Target, an acetyltransferase from Bacteroidota: MKTAKELMLASEPYRAMGKELFEDRQYAKEELYKYNSLAPSKIKERNQIIKKLFAKTGSRLFIEPPFRCDYGYNIEIGDNFYANYNCTILDGAKVSIGENVMFAPNVSLFTAGHPIHATPRNEGVGICLSYYYRRQCMDRR

Starting binder, a nanobody (VHH): QVQLVESGGALVQPGGSLRLSCAASGFTLSEYLMRWYRQAPGKEREWVAGMYINGSVTSYEDSVKGRFTISRDDARNTVYLQMNSLKPEDTAVYYCNVQAGRDYWGQGTQVTVSS

Here is the predicted structure of the unmutated complex.
């Protein structure tokens, strides 16, 4: 029997409320608390936190605080990624962001148990629904 | 290079105690989520214990709570699992894990609890 994390990484149905994934979300929250509390001049320190959390990044990135994600390790970004203020990525499934992508303020990516590829606009990105995550996406209104 | 090396696995009698060690290199333990997992013969790997926030937050799988204690020694860059009141169902290969953008695993250490 696979753990909830192993099921999530394999894109299989999983329960997000167990202790393992709760602990992963708490760890990401602690790191992002630090991220969002750093002075504006601490660009290197913010980038180091992102490179620590994300599964993959390019060499150049800039994410304006505040930033939130559930896990971090389900997120891969290409080179020259920019995200403006208030970006939220609920990465309960894989999120792949390509090269040279720029997010406007208030972009939200909500996975629904399936990978998404983001090409967001200045408005918030629409909800990605899957039958494995429908409850979570609907509760986020 | 991140490297995790477990040690301390042994054959012990039911009710006995054992301490596992996981020596880490290539990163500073206190900055990461450190975990123990175990895998019994013919079963999937299962989470056992976790520790983060410089060791101030610990959590345990229900079947080991009160019997197992995760801890660390920052000077030795080592995490421990103290296992007390061991039962036959604790027989498994025990793995150390760190999450740092991806999961890193040690090779595991065998714990066998039998009379």
């Amino acid at each position: 029997m696979k753990t909830a994390k192993e099921l999530m990484l394999a894109s299989e149905p999983y329960r997000a409320m167990g202790k393992e994934l709760f602990e992963d979300r708490q760890y990401a929250k602690e790191e992002l608390y630090k991220y969002n509390s750093l002075a504006p001049s601490k660009i290197k320190e913010r980038n180091q936190i992102i490179k620590k959390l994300f599964a993959k990044t390019g060499s150049r990135l800039f994410i304006e605080p505040p930033f939130r994600c559930d896990y971090g390790y389900n997120i891969e970004i290409g080179d020259n990624f920019y995200a403006n203020y208030n970006c939220t990525i609920l990465d309960g499934a894989k999120v792949s962001i390509g090269e040279n992508v720029m997010f406007a303020p208030n972009v939200s990516l909500f996975t629904a148990g399936h990978p998404i590829h983001a090409t967001p606009r200045n408005e918030g990105v629409g909800i990605c629904l899957s039958y494995y995550y429908r409850r979570q996406c609907m509760d986020r209104r | 290079q991140v490297q995790l090396v477990e040690s301390g696995g042994a054959l012990v009698q039911p009710g006995g105690s054992l301490r596992l060690s996981c020596a880490a290199s290539g990163f500073t333990l206190s900055e990461y989520l450190m975990r123990w997992y175990r895998q019994a013969p013919g079963k999937e790997r299962e989470w056992v214990a976790g520790m983060y926030i410089n060791g101030s937050v610990t959590s345990y799988e229900d079947s080991v709570k009160g019997r197992f204690t995760i801890s660390r020694d920052d000077a030795r860059n080592t995490v421990y699992l103290q296992m007390n009141s061991l039962k036959p169902e604790d027989t498994a290969v025990y793995y150390c894990n760190v999450q740092a953008g991806r999961d890193y695993w040690g090779q595991g250490t065998q714990v066998t609890v039998s009379s």

The site is mostly helical. The target presents an acidic stretch (E20, E23, D24, E30 and E31) interspersed with K19, Q26 and Y27, while its K5, K52 and Y73 offer further contacts. Numbering runs sequentially along each chain rather than following an antibody scheme. All structures and outcomes here are computed, not measured.

## Candidate 1: positions 33 and 35

CDR1 receives two replacements, L to F at position 33 and R to K at position 35. The predicted verdict is a greatly impaired binder. In the starting design, L33 rests against target E23 and Y27, while R35 forms salt bridges with target E23 and D24 and hydrogen-bonds to the backbone of target E20.

The candidate cannot be placed reliably on the target. Phenylalanine may be too bulky, or lysine may lack the reach across several partners that arginine has, but the effects cannot be separated. The starting design remains the baseline, the best design so far on which each candidate is built.

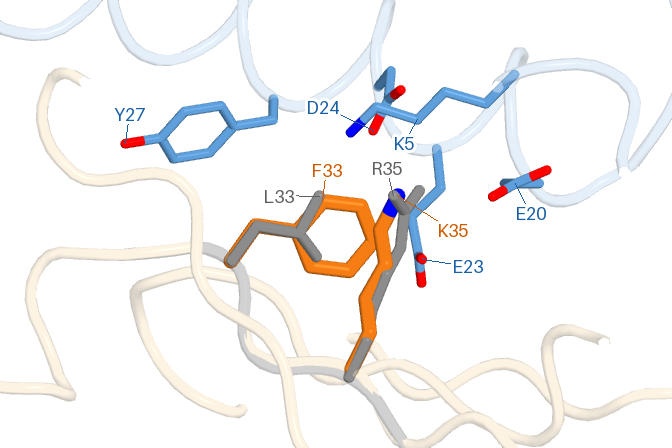
L to F at position 33 and R to K at position 35 are laid onto the earlier pose, with old side chains gray, new ones orange, and target K5, E20, E23, D24 and Y27 blue. Dashes in these pictures mark polar contacts in a single prediction; only those that persist from model to model count as bonds in the text.

## Candidate 2: position 103

With D to E at position 103, in CDR3, binding is predicted to be tighter than the baseline's. Both acids form a salt bridge with target K5, but glutamate also packs against that lysine. Its extra methylene plausibly allows a closer fit while preserving the charge. This candidate becomes the baseline.

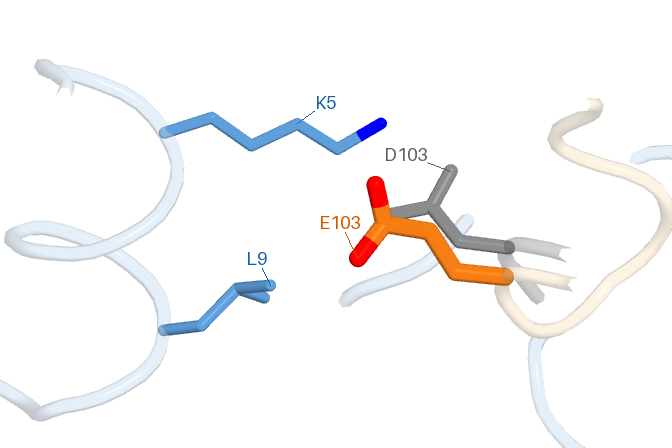
D to E at position 103 is shown with target K5 and L9.

## Candidate 3: position 99

The replacement Q to R at position 99, in CDR3, is computed to be strongly affinity-reducing. Q99 hydrogen-bonds to target K5 and lies against target Y73. Arginine might introduce repulsion near that lysine, but there is no dependable model of the complex to confirm it. The baseline stays.

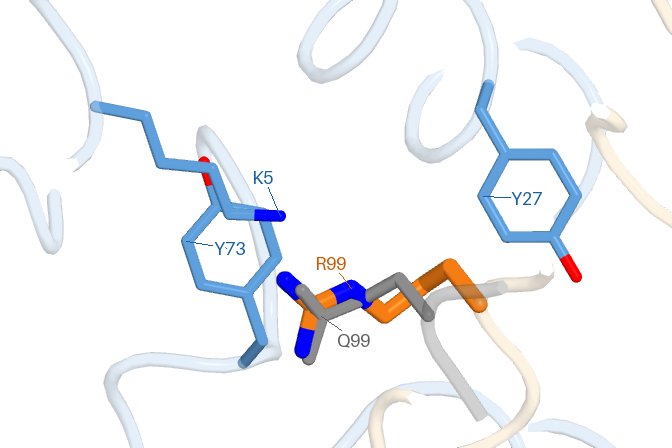
Q to R at position 99 is shown with target K5, Y27 and Y73.

## Candidate 4: position 52

For Y to L at position 52, in CDR2, the predicted verdict is a roughly equivalent binder. Leucine packs against target Q26 and Y27, as tyrosine does, which suggests that an aromatic ring is dispensable here. Binder W47 gains contact with target E23, and binder I53 with target Y27, without a net benefit. The baseline keeps Y52.

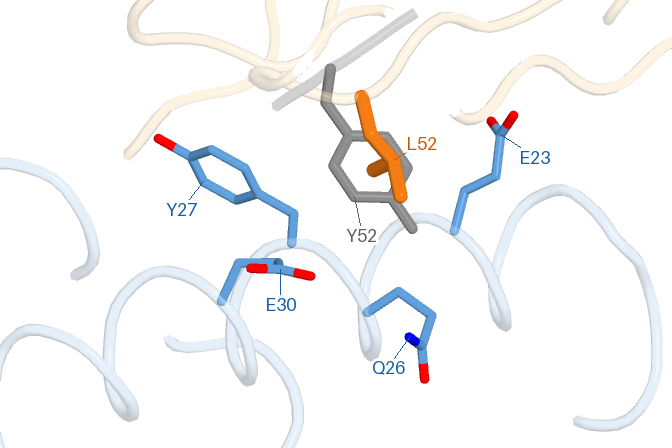
Y to L at position 52 is shown with target E23, Q26, Y27 and E30.

## Candidate 5: position 99

With Q to F at position 99, binding is expected to be looser than the baseline's. Phenylalanine still meets target Y73 but cannot make the hydrogen bond to target K5. Binder G101 also loses its backbone hydrogen bond to target K52, and binder E103 its packing against target K5, so the ring may unsettle CDR3. The replacement is dropped.

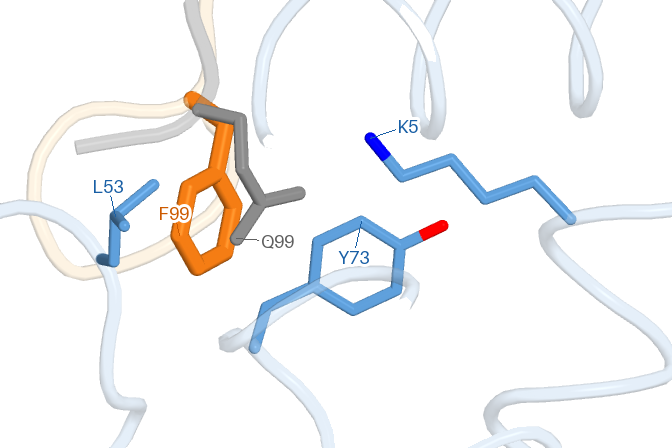
Q to F at position 99 is shown with target K5, L53 and Y73.

## Candidate 6: positions 52 and 100

Combining Y to L at position 52 with A to G at position 100, in CDR3, is predicted to be about affinity-neutral. Packing at position 52 moves from target Q26 and Y27 to target E23 and Q26. A100 only grazes target K52, and G100 lies just as lightly against target Y27, K52, L53 and Y73.

Binder I53 gains contact with target Y27, but binder E31 loses its backbone hydrogen bond to that residue, and binder E103 stops packing against target K5. These changes may offset one another. The baseline is unchanged.

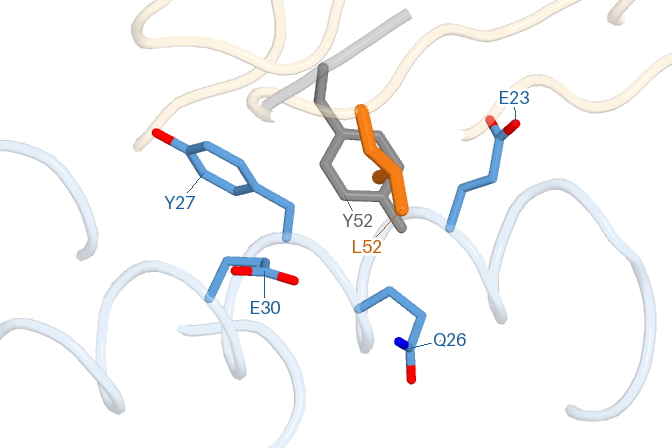
Y to L at position 52 appears with target E23, Q26, Y27 and E30.

## Candidate 7: position 99

For Q to N at position 99, the computed verdict is a severely impaired binder. No trustworthy bound arrangement emerges. Asparagine keeps the amide but is one methylene shorter, so it may fail to reach target K5 and Y73 as glutamine does. The baseline keeps Q99.

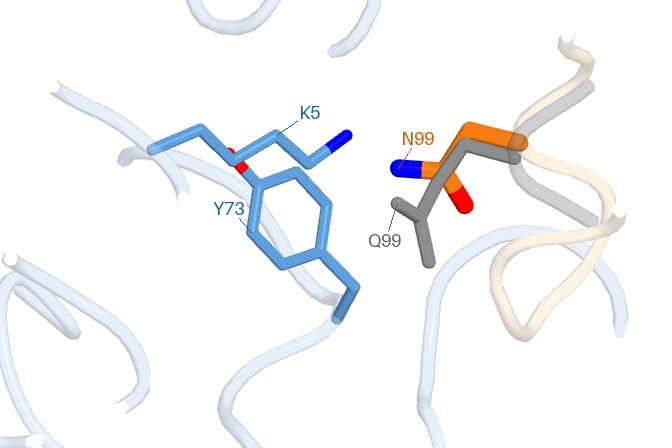
Q to N at position 99 is shown with target K5 and Y73.

## Candidate 8: position 101

With G to M at position 101, in CDR3, modelled binding is far looser than the baseline's. G101 makes a backbone-to-backbone hydrogen bond with target K52, whereas the candidate's placement is too uncertain to assign contacts. A long side chain could obstruct this close approach or disfavor a loop shape that glycine permits. G101 stays.

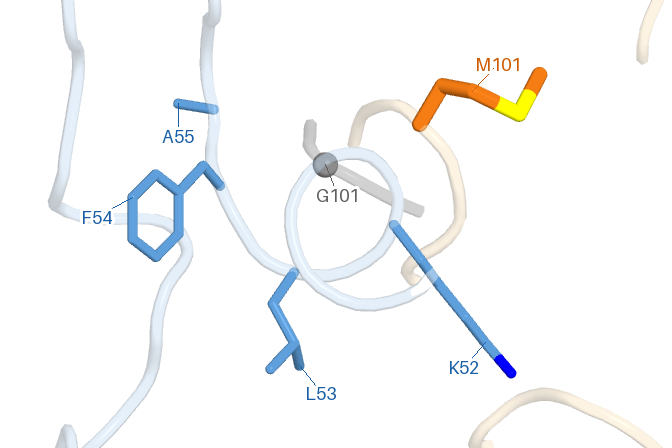
G to M at position 101 is shown with target K52, L53, F54 and A55.

## Candidate 9: position 100

On its own, A to G at position 100 is predicted to be affinity-enhancing. Alanine's faint contact with target K52 gives way to faint contacts with target K52, L53 and Y73, while binder E103 loses its packing against target K5 but keeps the salt bridge.

These contacts do not explain the gain. Glycine may let CDR3 settle more comfortably, although no net benefit appears alongside L52 in candidate 6. The new baseline carries G100 and E103.

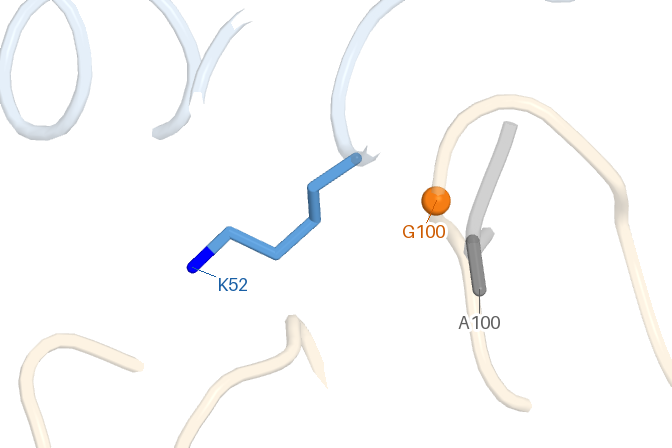
A to G at position 100 is shown with target K52.

## Candidate 10: positions 32 and 35

For Y to N at position 32 with R to H at position 35, both in CDR1, the predicted verdict is a greatly impaired binder. In the baseline, Y32 leans on target K52 and R35 pairs with target E23 and D24. The candidate finds no convincing position on the target. Asparagine offers less packing surface, and histidine is shorter than arginine and mostly uncharged, so either could contribute. Neither is kept.

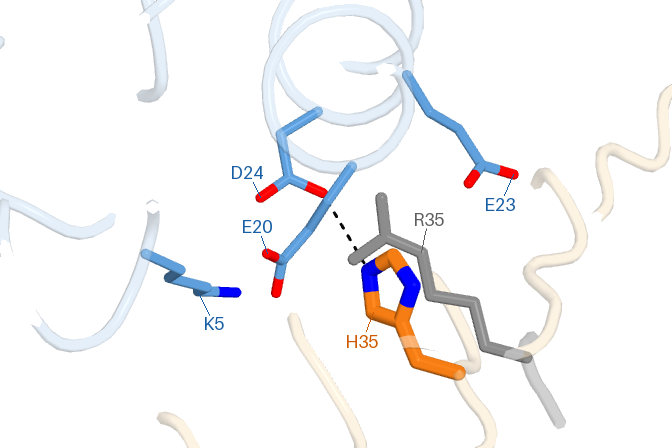
R to H at position 35 is shown with target K5, E20, E23 and D24.

## Candidate 11: positions 33 and 53

With L to D at position 33 and I to R at position 53, in CDR2, binding is expected to be much looser than the baseline's. L33 packs against target E23 and Y27, and I53 against target E30; the new contacts cannot be established. Aspartate beside target E23 is a plausible source of repulsion, but the pairing prevents assigning blame. Both replacements are discarded.

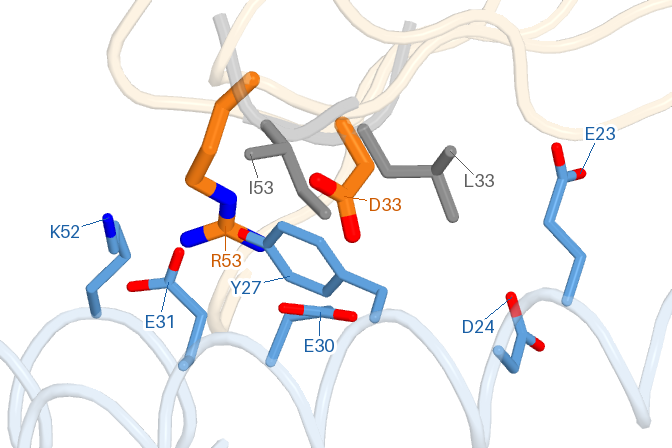
L to D at position 33 and I to R at position 53 are laid onto the earlier pose, with target E23, D24, Y27, E30, E31 and K52.

## Candidate 12: positions 35 and 50

The pair R to T at position 35 and G to T at position 50, in CDR2, is computed to be affinity-reducing. The salt bridges of R35 vanish, and T35 only brushes target E20. Position 50 trades a marginal contact with target E23 for marginal ones with target E20 and D24.

The binder also shifts. Its L33 and Y37 reach target Y73 and T3, respectively, and its R45 forms a salt bridge with target E6. Meanwhile binder E31 loses its backbone hydrogen bonds to target Y27 and K52, and binder Y32 leaves target K52. This fits an anchoring role for R35, though T50 may contribute. The baseline stands.

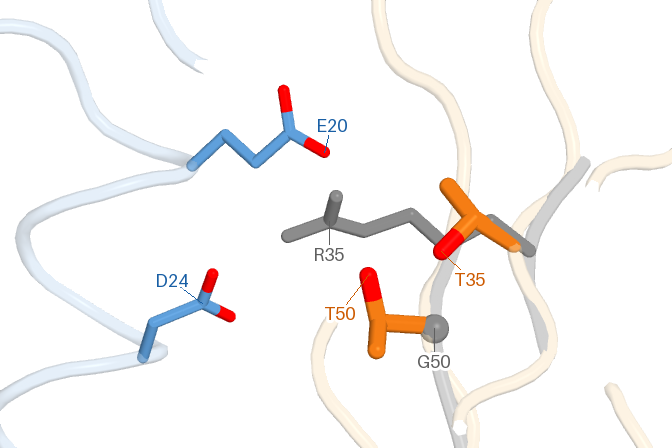
R to T at position 35 and G to T at position 50 are shown with target E20 and D24, the old binder laid onto the new pose.

## Candidate 13: position 53

For I to Q at position 53, the predicted verdict is an approximately equivalent binder. Packing against target E30 is exchanged for packing against target Y27 and a hydrogen bond to target E31. The binder's own E31 swaps its backbone hydrogen bond to target K52 for a salt bridge, and binder Y52 loses contact with target Y27. Gains and losses appear to balance, and the baseline keeps I53.

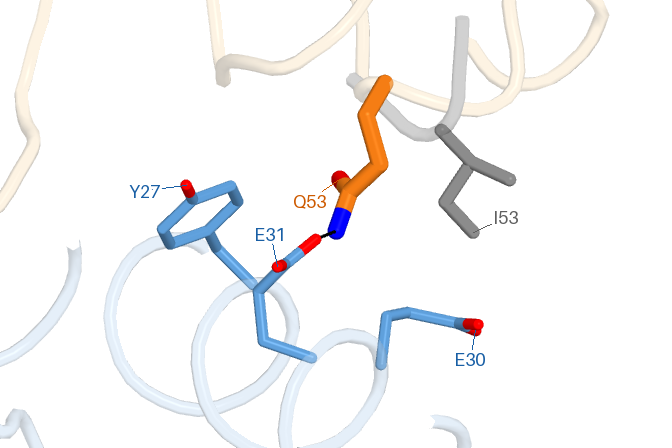
I to Q at position 53 is shown with target Y27, E30 and E31.

## Candidate 14: positions 33 and 103

With L to M at position 33 and E to Q at position 103, modelled binding is far looser than the baseline's. M33 keeps contact with target Y27 but moves from target E23 to D24. Neutral Q103 loses the salt bridge and only skims target K5 and L9.

Binder I53 also moves from target E30 to Y27, and binder E31 loses its backbone hydrogen bond to target Y27. The missing charge pair and the rearranged packing may both matter. Neither replacement is carried forward.

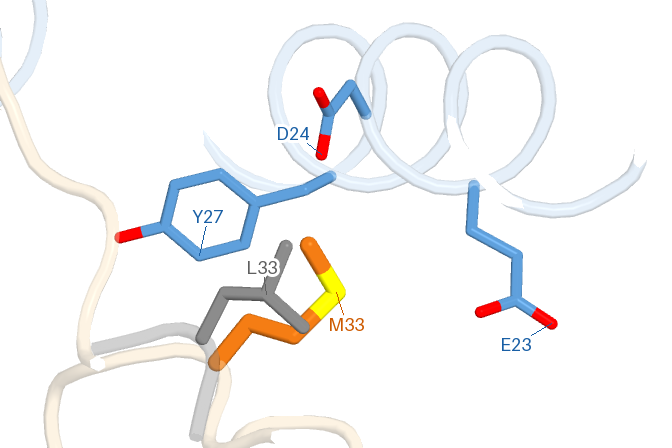
L to M at position 33 is shown with target E23, D24 and Y27.

## Candidate 15: positions 53 and 99

Together, I to K at position 53 and Q to R at position 99 are predicted to be affinity-enhancing. K53 preserves the packing against target E30 and adds a salt bridge to it. R99 still lies against target Y73 but lacks the hydrogen bond to target K5. Binder E31 gains a salt bridge with target K52, and binder R35 no longer sits near the like charge of target K5.

The same arginine fares very poorly in candidate 3, which has neither K53 nor G100, so its effect probably depends on context. The new charge pair with target E30 is an appealing explanation, but neither replacement can be credited alone. Both enter the baseline.

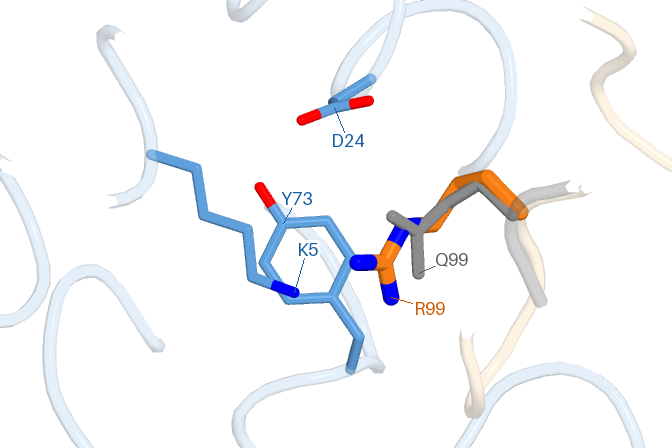
Q to R at position 99 is shown with target K5, D24 and Y73.

## The resulting design

Candidate 15 is the best overall: QVQLVESGGALVQPGGSLRLSCAASGFTLSEYLMRWYRQAPGKEREWVAGMYKNGSVTSYEDSVKGRFTISRDDARNTVYLQMNSLKPEDTAVYYCNVRGGREYWGQGTQVTVSS

It carries K53, R99, G100 and E103. It is predicted to bind far better than the starting design, with moderate confidence in the modelled interface.

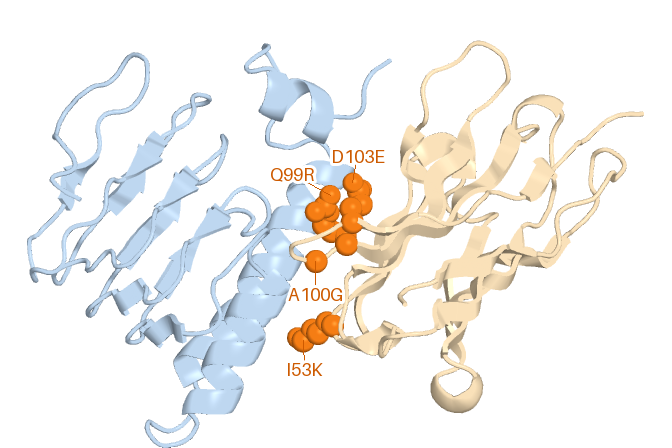
The whole final complex is shown with the target pale blue, the binder pale orange, and side chains that differ from the start as orange spheres.

## What this target wants

The predictions favor charges matched to each part of the site. Long, basic binder side chains face the acidic helix: R35 meets target E20, E23 and D24, and K53 meets target E30. Acidic binder residues meet the lysines, with E31, D62 and E103 pairing with target K52, K19 and K5, respectively. At position 103, glutamate is preferred to aspartate.

Between these charges, the favored design packs L33 and Y52 against target Y27, with leucine tolerated at position 52, and Y32 against target K52. Its framework Y37 and W47 cover target E20. In CDR3, the predictions favor glycine at positions 100 and 101, and a long polar side chain at position 99 against target Y73: glutamine, or arginine when accompanied by K53 and G100.

They argue against asparagine or phenylalanine at position 99 and a bulky residue such as methionine at position 101. Replacing Y32, L33 or R35, or neutralizing E103, also looks risky, although that evidence comes entirely from paired replacements.